# Changing a Minibinder Against a Universal Stress Protein

The target is a universal stress protein from Desulfitobacteriaceae; the sequence shown may be one domain of it.

Target sequence: MFKKILVATDASEYSRRALQTALNLAQKFQAEIVLLFVAYTPEAYWGYNSAYSIQITREEIEERGWLTLGAALEGIDIKNIPLKKKMIQGHPSSVILEEIANENIDLVVMGSHGYGPIAGAVLGSVSQRVLRKATCPVLIVK

Starting binder sequence: GKERFYLVFKNKKILERLMNKMKEMGVIAKIVPSPDGKSYHLILEVEEEKVEEVLKLILEFYAYIKEESEDDDEDFSLKIFIVEN

Predicted structure:
């Protein structure tokens, strides 16, 4: 139980605290971590001519994604915990929900924005959709 | 300091079992109905040095209850919020 933990990150301090919490859990449960960054660019998301419209190439999106994943891990000791880095383009909540199935995720760990743990008021729309539709437990770290 | 946990779950009796276990550990705990009346919130106040232990126990409890449950396909989701005070 809890052998594969998904951590969604944008390299913010909230998502970095979430990652540290997930690492501590993974050590206790002998789990592996999937560290996921979702690259959300509307033009890339809709299949618009991104080389023409937004002046961002596919290579640049990948580079920014790997930099974000690097920043998310900066200064964090992952010890001996297996950790897979993934960068996927798309709508964040859809990608996270798909990855739960694709990677057989037992637990989703996410950082939080906003305040107060009132239903729907703690999080942005991405986290609310994940909380509503996830088929495994979801841990929100503020 | 202290951290506040909010656990959202539909079955009140399951949350009551968890609340009792938390109180045995000296954790301040209470259950309130959710605003929509469809679920319950278990609210914990957890000393910072106990946060990891309490989180581990919550997840172990969830795993145990899930194994104990014969077939609960839909509303066996657990949502955990940890908020710094």
């Amino acid at each position: 139980m809890f052998k594969k933990i998904l951590v969604a990150t944008d390299a913010s301090e909230y998502s970095r605290r979430a990652l540290q919490t997930a690492l501590n859990l993974a050590q206790k449960f002998q789990a592996e971590i999937v560290l996921l960054f979702v690259a959300y660019t509307p033009e890339a998301y809709w299949g618009y001519n991104s080389a023409y419209s937004i002046q961002i190439t596919r290579e640049e999106i990948e580079e920014r994604g790997w930099l974000t994943l690097g920043a998310a891990l900066e200064g964090i000791d992952i010890k001996n915990i297996p950790l897979k880095k993934k960068m996927i383009q798309g709508h964040p909540s859809s990608v996270i929900l798909e990855e739960i199935a694709n990677e057989n995720i037992d637990l989703v760990v996410m950082g939080s924005h906003g305040y107060g743990p009132i239903a729907g008021a703690v999080l942005g729309s991405v986290s609310q959709r994940v909380l509503r539709k996830a088929t495994c437990p979801v841990l929100i770290v503020k | 300091g202290k951290e506040r946990f909010y656990l959202v779950f539909k079955n009140k009796k399951i949350l009551e079992r968890l609340m009792n276990k938390m109180k045995e550990m000296g954790v301040i705990a209470k259950i309130v109905p959710s605003p929509d009346g469809k679920s319950y919130h278990l609210i914990l106040e957890v000393e910072e040095e106990k946060v990891e232990e309490v989180l581990k126990l919550i997840l172990e409890f969830y795993a145990y209850i899930k194994e104990e449950s014969e077939d609960d396909d839909e509303d066996f989701s657990l949502k955990i919020f940890i908020v710094e005070n």

Structures and outcomes alike were computed, not measured, and the predicted effects on binding may be mistaken.

## F81E + V83I

Both changes fell on the binder's fourth strand. In the parent, meaning the best design so far, Phe81 packed against the target's Leu123, Leu131 and Ile140, while Val83 only brushed the target's Lys142.

Predicted affinity was much lower, and the parent was kept. The model could not place either new side chain reliably. A likely reason is that Glu81 put a negative charge among nonpolar target residues, though the pair was not separated.

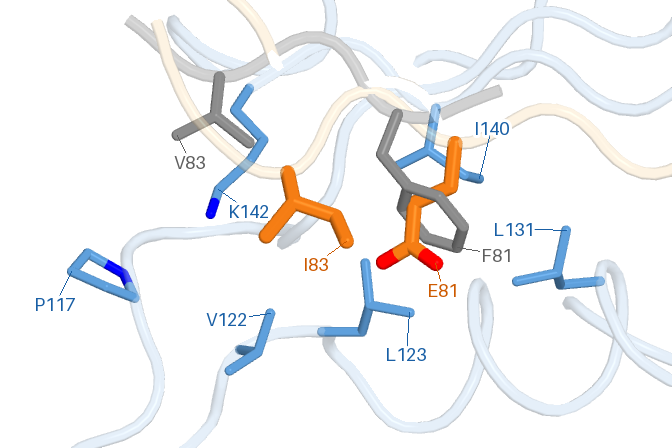
Close-up of F81E and V83I with target residues Pro117, Val122, Leu123, Leu131, Ile140 and Lys142; the old side chains are gray, the new ones orange and the target blue. Only one of the repeated predictions is pictured each time, with dashes for its possible hydrogen bonds; only those that persist from model to model count as bonds in the text.

## L78A + E84D

On the same strand, the backbone of Leu78 hydrogen-bonded with the backbone of the target's Val138. Glu84, near the strand's end, made only marginal contact with the target's Arg17.

The pair was computed to be unfavorable, so the parent stayed. Neither residue's new contacts could be assigned with confidence. Alanine is much smaller than leucine, and lost bulk may have contributed.

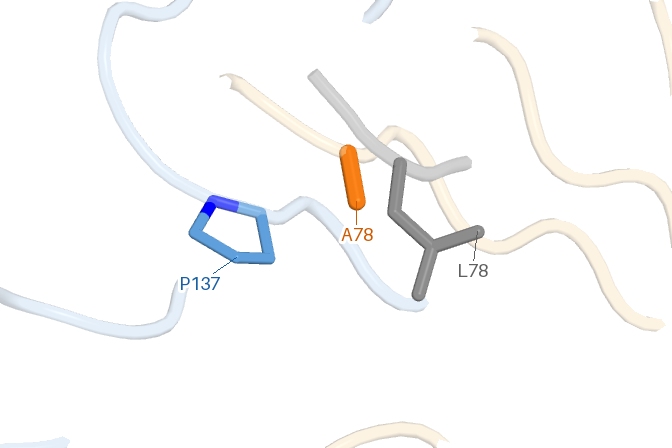
Close-up of L78A beside the target's Pro137.

## L59Y + I82F

Leu59, on the binder's second helix, packed against four nonpolar target residues: Phe2, Leu25, Phe29 and Leu107. Ile82, on the fourth strand, packed on the target's Leu139 and made backbone hydrogen bonds with Ile140 and Lys142.

This mutant was expected to hurt binding badly, and it was not carried forward. Its contacts could not be read from the model. Tyrosine is bulkier than leucine and carries a polar hydroxyl, which probably suited those neighbors less well; the share due to I82F is unknown.

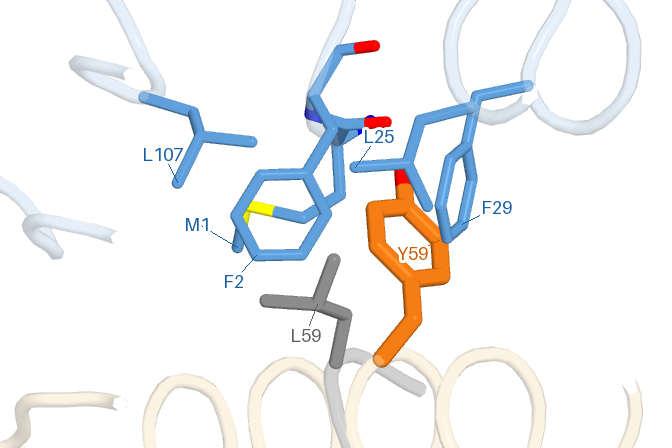
Close-up of L59Y, laid onto the earlier design's pose, with target residues Met1, Phe2, Leu25, Phe29 and Leu107.

## Y6W + L55V

Tyr6, on the binder's first strand, packed against the target's Pro117. Leu55, on the second helix, packed against the target's Leu25 and Leu139.

Predicted affinity dropped sharply, leaving the parent in place. The modelled pose was too uncertain to show what replaced the old contacts. Valine's smaller side chain may have filled the space near the two leucines less well, but Y6W could equally have done the damage.

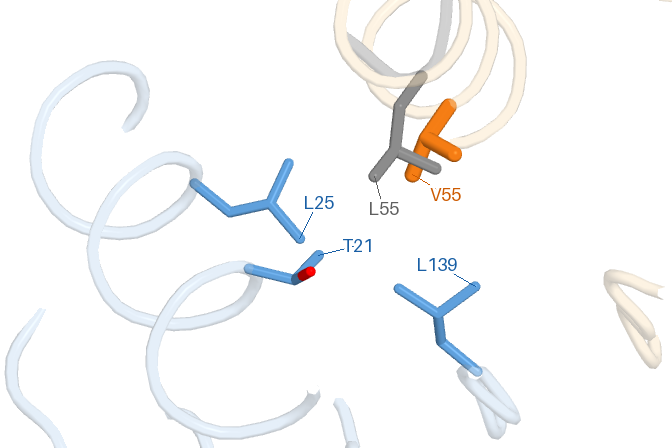
Close-up of L55V with target residues Thr21, Leu25 and Leu139.

## I80V

Ile80 sat in the middle of the fourth strand. Its backbone hydrogen-bonded with the target's Val138 and Ile140, and its side chain packed on Leu139.

This single change was computed to be unfavorable, and the parent was retained. Yet Val80 kept every one of those contacts. Valine is one carbon smaller than isoleucine, so slightly poorer packing is a plausible cause, although the contacts themselves do not show it.

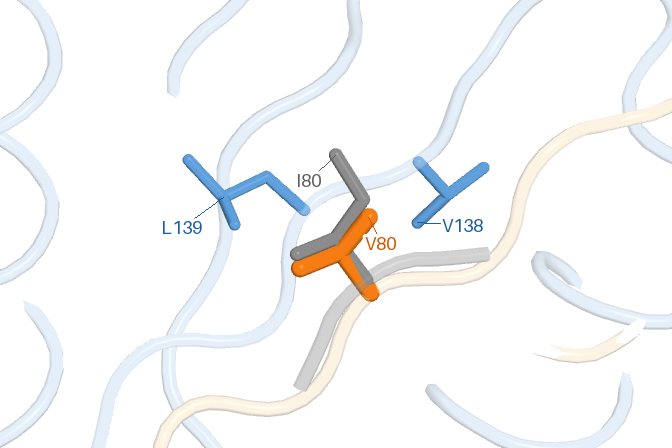
Close-up of I80V with target residues Val138 and Leu139.

## Y6N

Here Tyr6 was changed alone. In the parent it still packed against the target's Pro117.

The change was expected to hurt, and the parent went on unchanged. Where Asn6 would settle was unclear in the model. Asparagine is smaller, more polar and has no aromatic ring, so it was probably a weaker partner for proline.

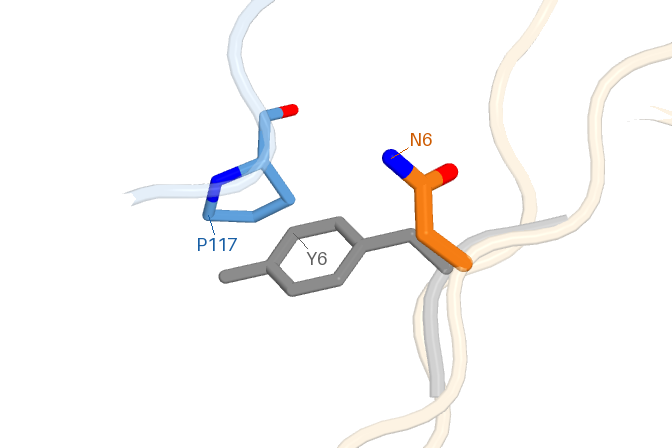
Close-up of Y6N, laid onto the earlier design's pose, with the target's Pro117.

## Y62L + I82L

Tyr62, on the second helix, packed on the target's Phe2 and Pro137. Ile82 packed on Leu139 and paired through its backbone with Ile140 and Lys142.

Predicted affinity was much lower; the parent survived again. No dependable contacts could be assigned to either leucine. Losing the aromatic ring at position 62 may have mattered, but the two changes cannot be told apart.

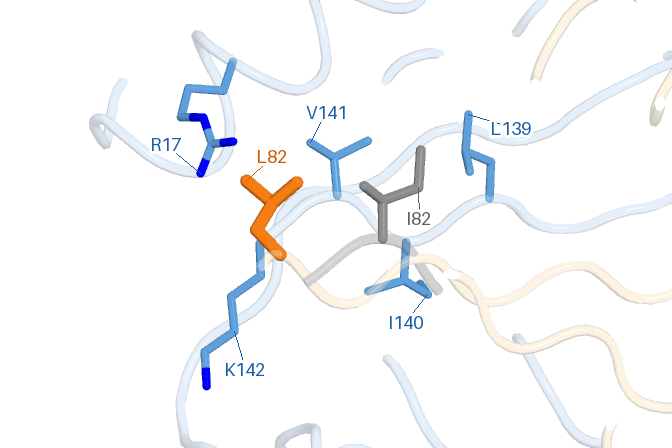
Close-up of I82L, laid onto the earlier design's pose, with target residues Arg17, Leu139, Ile140, Val141 and Lys142.

## Y62H + A63K

Tyr62 again packed on the target's Phe2 and Pro137. Its neighbor Ala63 lay at the edge of the contact, just reaching Met1 and Phe2.

Together these changes were computed to be strongly unfavorable, and the parent remained. The model gave no trustworthy placement for His62 or Lys63. Both are more polar than the residues they replaced, a likely drawback beside Phe2.

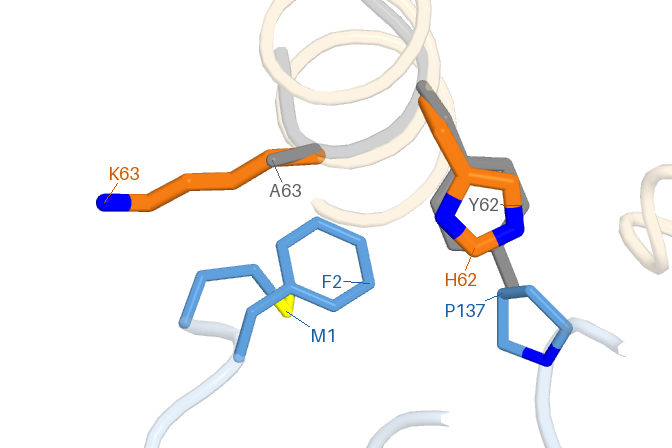
Close-up of Y62H and A63K, laid onto the earlier design's pose, with target residues Met1, Phe2 and Pro137.

## Y6T + K56D

Tyr6 packed on the target's Pro117. Lys56, on the second helix, packed on the target's Lys28, which carries the same positive charge.

The mutant was predicted to bind far more weakly and was dropped. Its new contacts were unresolved. Asp56 offered a charge opposite to Lys28's, but any attraction did not rescue the pair; the loss of Tyr6's ring may have been part of the cost.

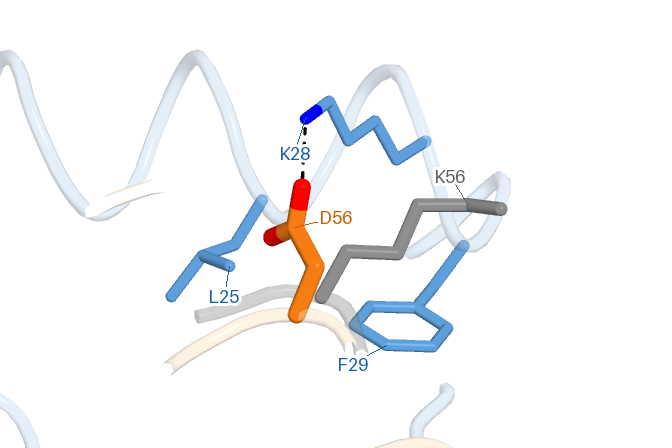
Close-up of K56D with target residues Leu25, Lys28 and Phe29.

## L78W

Leu78 was now changed alone. Its recorded contact in the parent was the backbone hydrogen bond with the target's Val138.

Predicted affinity was lower, and the parent held its place. Trp78 kept the backbone bond. Nearby, the binder's Ser77 gained a side-chain hydrogen bond to the backbone of Ala134, while Ile82 lost its backbone bond with Lys142. Tryptophan's extra bulk may have disturbed the strand.

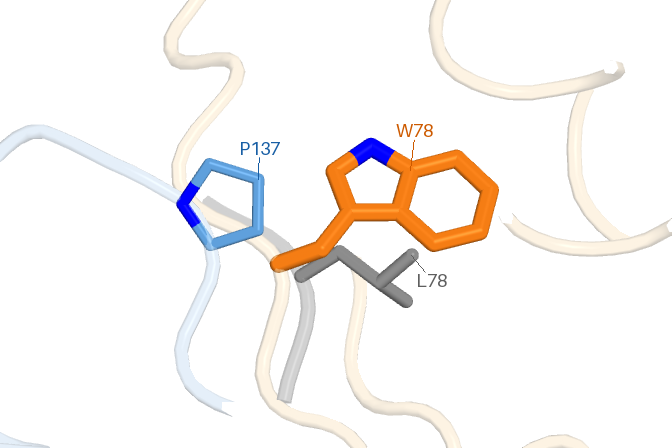
Close-up of L78W beside the target's Pro137.

## F81Y

Phe81 packed on the target's Leu123, Leu131 and Ile140. This change kept the aromatic ring and added a hydroxyl.

It was computed to be unfavorable, so the parent was not replaced. Tyr81 kept all three packing contacts, but Ile82 lost its backbone hydrogen bond with Lys142. The likely problem was a polar group placed among nonpolar neighbors.

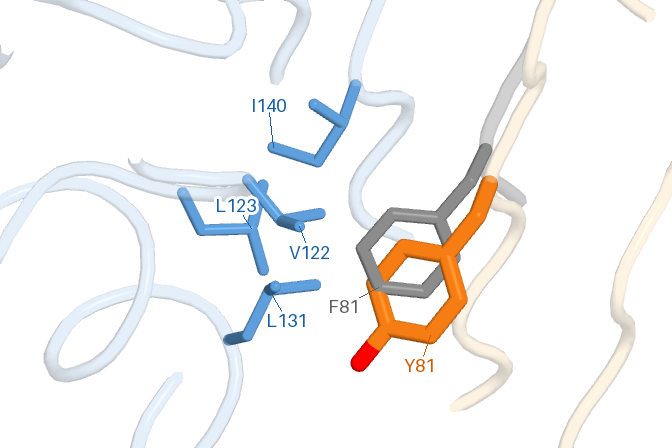
Close-up of F81Y with target residues Val122, Leu123, Leu131 and Ile140.

## K56E + V83I

Lys56 packed on the target's Lys28, and Val83 made slight contact with Lys142.

This mutant was expected to hurt, and the parent stayed. Glu56 still packed on Lys28, and Ile83 touched Lys142 as lightly as before. The binder's Glu60 even gained a salt bridge with Lys28, while Glu52 lost its packing on Asn24. These contacts do not clearly explain the lower prediction.

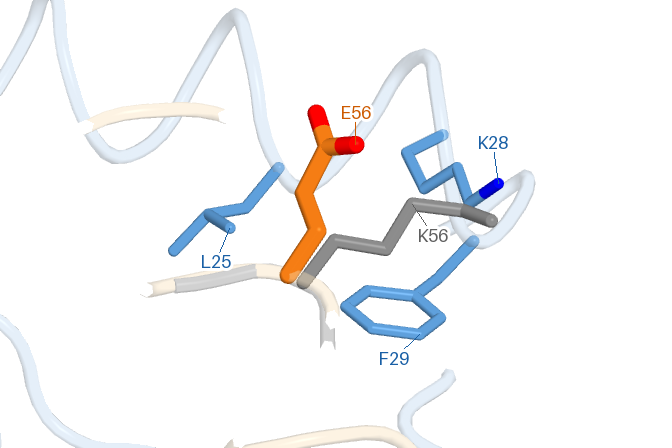
Close-up of K56E with target residues Leu25, Lys28 and Phe29.

## K79R

Lys79, on the fourth strand, packed on the target's Leu131. Arginine kept the positive charge but brought a larger group able to form several hydrogen bonds.

Predicted affinity was much higher, and this mutant became the parent. The Arg79 side chain hydrogen-bonded to the backbones of Leu131, Ala134 and Cys136, and packed on Leu131 and Val138. Those added hydrogen bonds probably account for much of the gain.

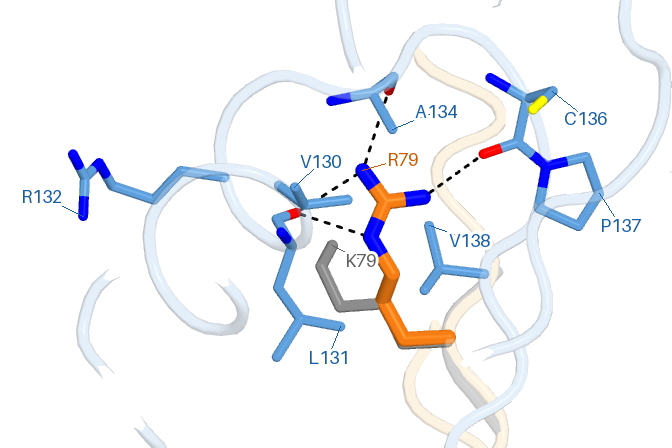
Close-up of K79R with target residues Val130, Leu131, Arg132, Ala134, Cys136, Pro137 and Val138.

## R79F

In the new parent, Arg79 hydrogen-bonded to three target backbones and packed on Leu131 and Val138. Phenylalanine offered an aromatic ring instead.

The change was computed to be unfavorable, and Arg79 was kept. Phe79 packed on Leu123, Leu131, Val138 and Ile140; the binder's Phe81 gained packing on Tyr115 but lost it on Leu131. Wider nonpolar contact apparently did not make up for the missing hydrogen bonds.

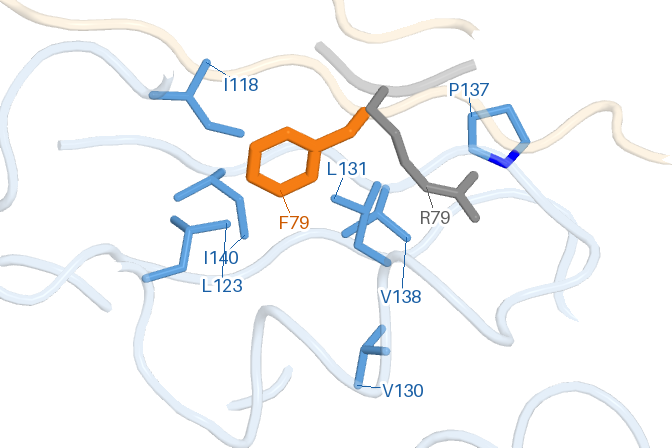
Close-up of R79F with target residues Ile118, Leu123, Val130, Leu131, Pro137, Val138 and Ile140.

## R79Y + E84D

Arg79 made the same contacts as before, and Glu84 now formed a salt bridge with the target's Arg17.

Predicted affinity was much lower, and the parent was retained. Tyr79 kept only a hydrogen bond to the backbone of Leu131 and packing on that residue. Asp84 preserved the salt bridge. Phe81 gained packing on Leu123, and Val83 on Lys142. Fewer hydrogen bonds at position 79 were the likely cost, though the changes came together.

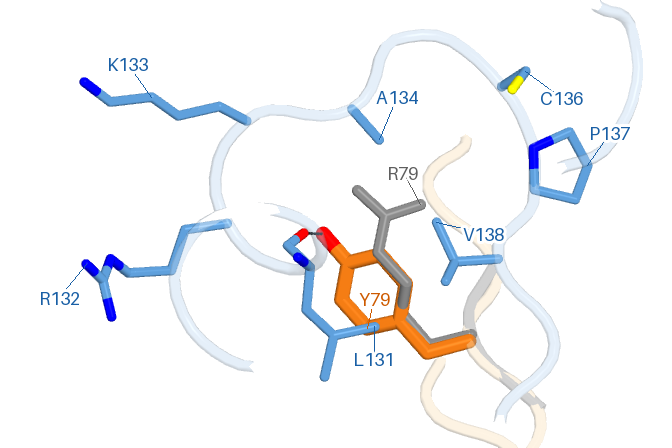
Close-up of R79Y with target residues Leu131, Arg132, Lys133, Ala134, Cys136, Pro137 and Val138.

## Y6P + E60D

In this parent Tyr6 packed on the target's Ile118, and Glu60, on the second helix, packed on Phe29.

The pair was expected to hurt severely and was not adopted. The model left both new residues without a reliable position. Proline lacks tyrosine's large aromatic ring, a probable loss, but E60D may also have contributed.

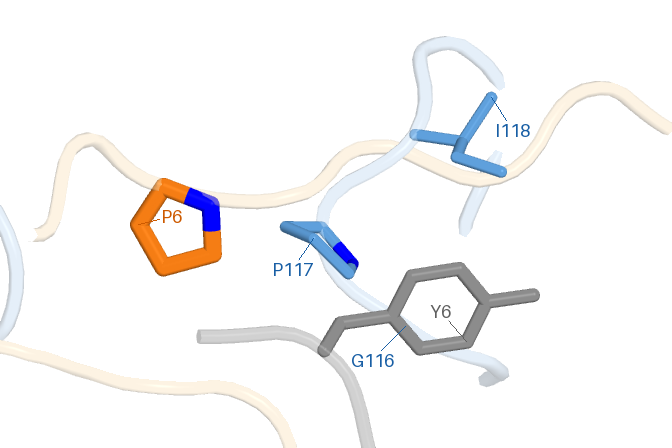
Close-up of Y6P, laid onto the earlier design's pose, with target residues Gly116, Pro117 and Ile118.

## E52L + V83E

Glu52, on the second helix, hydrogen-bonded to the target's Asn24 and packed on it. Val83, on the fourth strand, packed on Tyr115.

Predicted affinity was higher, and this mutant became the parent. Leu52 packed on Asn24, Leu25 and Lys28. Glu83 hydrogen-bonded to Tyr115 and formed a salt bridge with Lys142. Opposite charges at that last contact likely helped, but the gain cannot be divided between the changes.

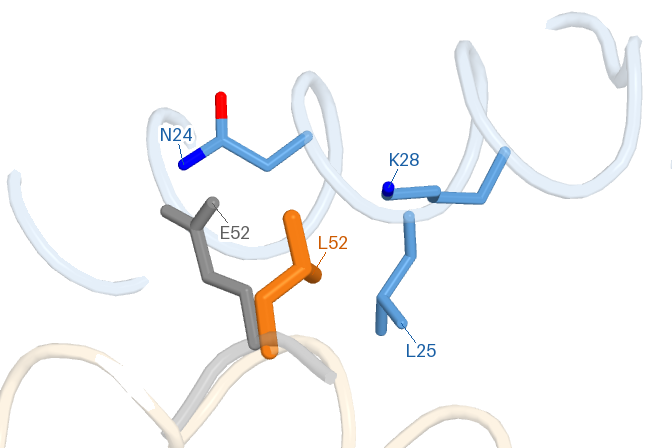
Close-up of E52L with target residues Asn24, Leu25 and Lys28.

## K56V + E84P

Lys56 packed on the target's Lys28 and Phe29. Glu84 had no lasting contact with the target in this parent.

The pair was computed to be favorable and became the parent. Val56 packed on the same two residues, Pro84 lightly touched Arg17 and Lys142, and the binder's Glu3 gained a salt bridge with Arg17. A nonpolar side chain probably suited Phe29 better, but E84P may share the credit.

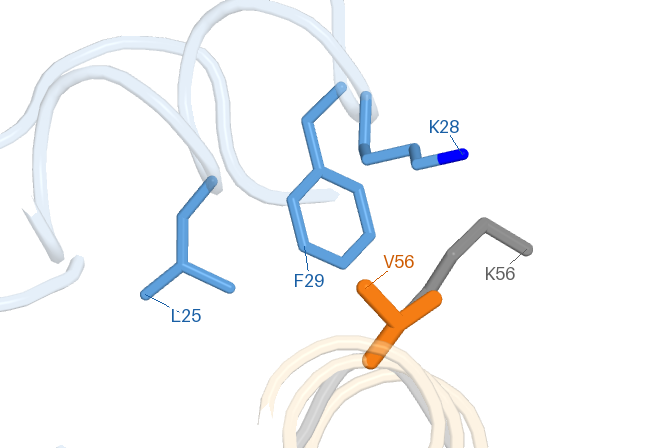
Close-up of K56V with target residues Leu25, Lys28 and Phe29.

## E3Y + Y62W

Glu3, on the first strand, held its salt bridge with the target's Arg17. Tyr62 packed on Phe2 and Pro137.

Predicted affinity was essentially unchanged, so the parent stayed. Tyr3 had no stable contact with the target, whereas Trp62 packed on the same two residues as Tyr62. Ala63 gained packing on Phe2, and Ile82 on Val141. Small gains and losses may have canceled out.

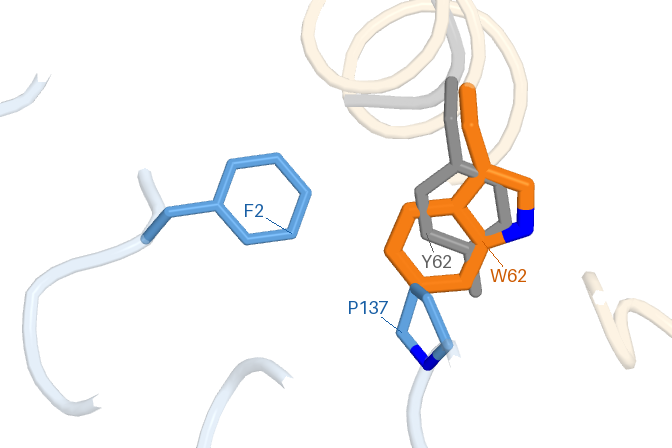
Close-up of Y62W with target residues Phe2 and Pro137.

## The best design

The overall best was the K56V + E84P mutant, which also carried K79R, E52L and V83E. Its predicted affinity was much higher than the starting design's.

Final binder sequence: GKERFYLVFKNKKILERLMNKMKEMGVIAKIVPSPDGKSYHLILEVEEEKVLEVLVLILEFYAYIKEESEDDDEDFSLRIFIEPN

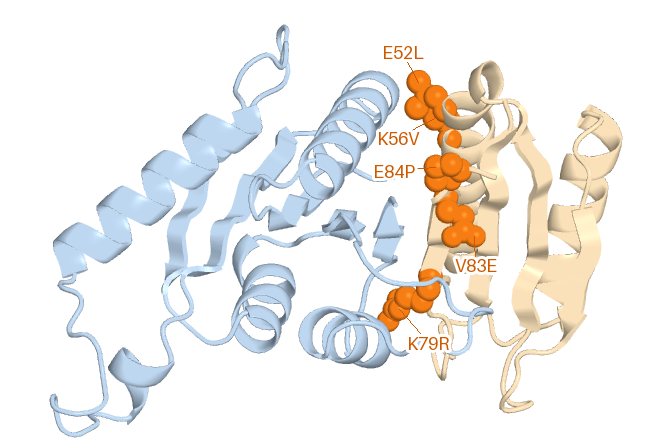
The whole final complex, with the target pale blue, the binder pale orange and the side chains that differ from the start shown as orange spheres.

## What this target wants from a binder

The clearest lesson lay at position 79. The predictions favored arginine, whose side chain could hydrogen-bond to the target's backbone at Leu131, Ala134 and Cys136. Lysine and phenylalanine were each predicted to be weaker in direct comparisons, and tyrosine fared badly alongside E84D.

Around it, the fourth strand favored nonpolar residues facing the target. Phe81 was preferred to tyrosine, and Ile80 to valine. Leu78 was preferred to tryptophan, and alanine also lost in a pair. Ile82 was best left alone, though both of its replacements were tested only in pairs.

Tyr6 on the first strand was worth keeping beside Pro117 and Ile118: asparagine lost on its own, and tryptophan, threonine and proline lost in pairs. On the second helix, the predictions favored leucine at 55 and 59, again on paired evidence. Position 62 seemed to want a large aromatic residue, since tryptophan was tolerated while leucine and histidine appeared in losing pairs.

At the edges, leucine at 52, valine at 56, glutamate at 83 and proline at 84 all arrived in favorable pairs, so their separate worth is unknown. Glu83 matched the positive charge of Lys142, but opposite charge was no guarantee: acidic residues at 56, near Lys28, lost in both pairs. Nor was the Glu3 salt bridge with Arg17 clearly essential.

Overall, the predictions favored keeping the nonpolar core, using arginine to reach exposed backbone, and avoiding polar or undersized replacements where the target is nonpolar.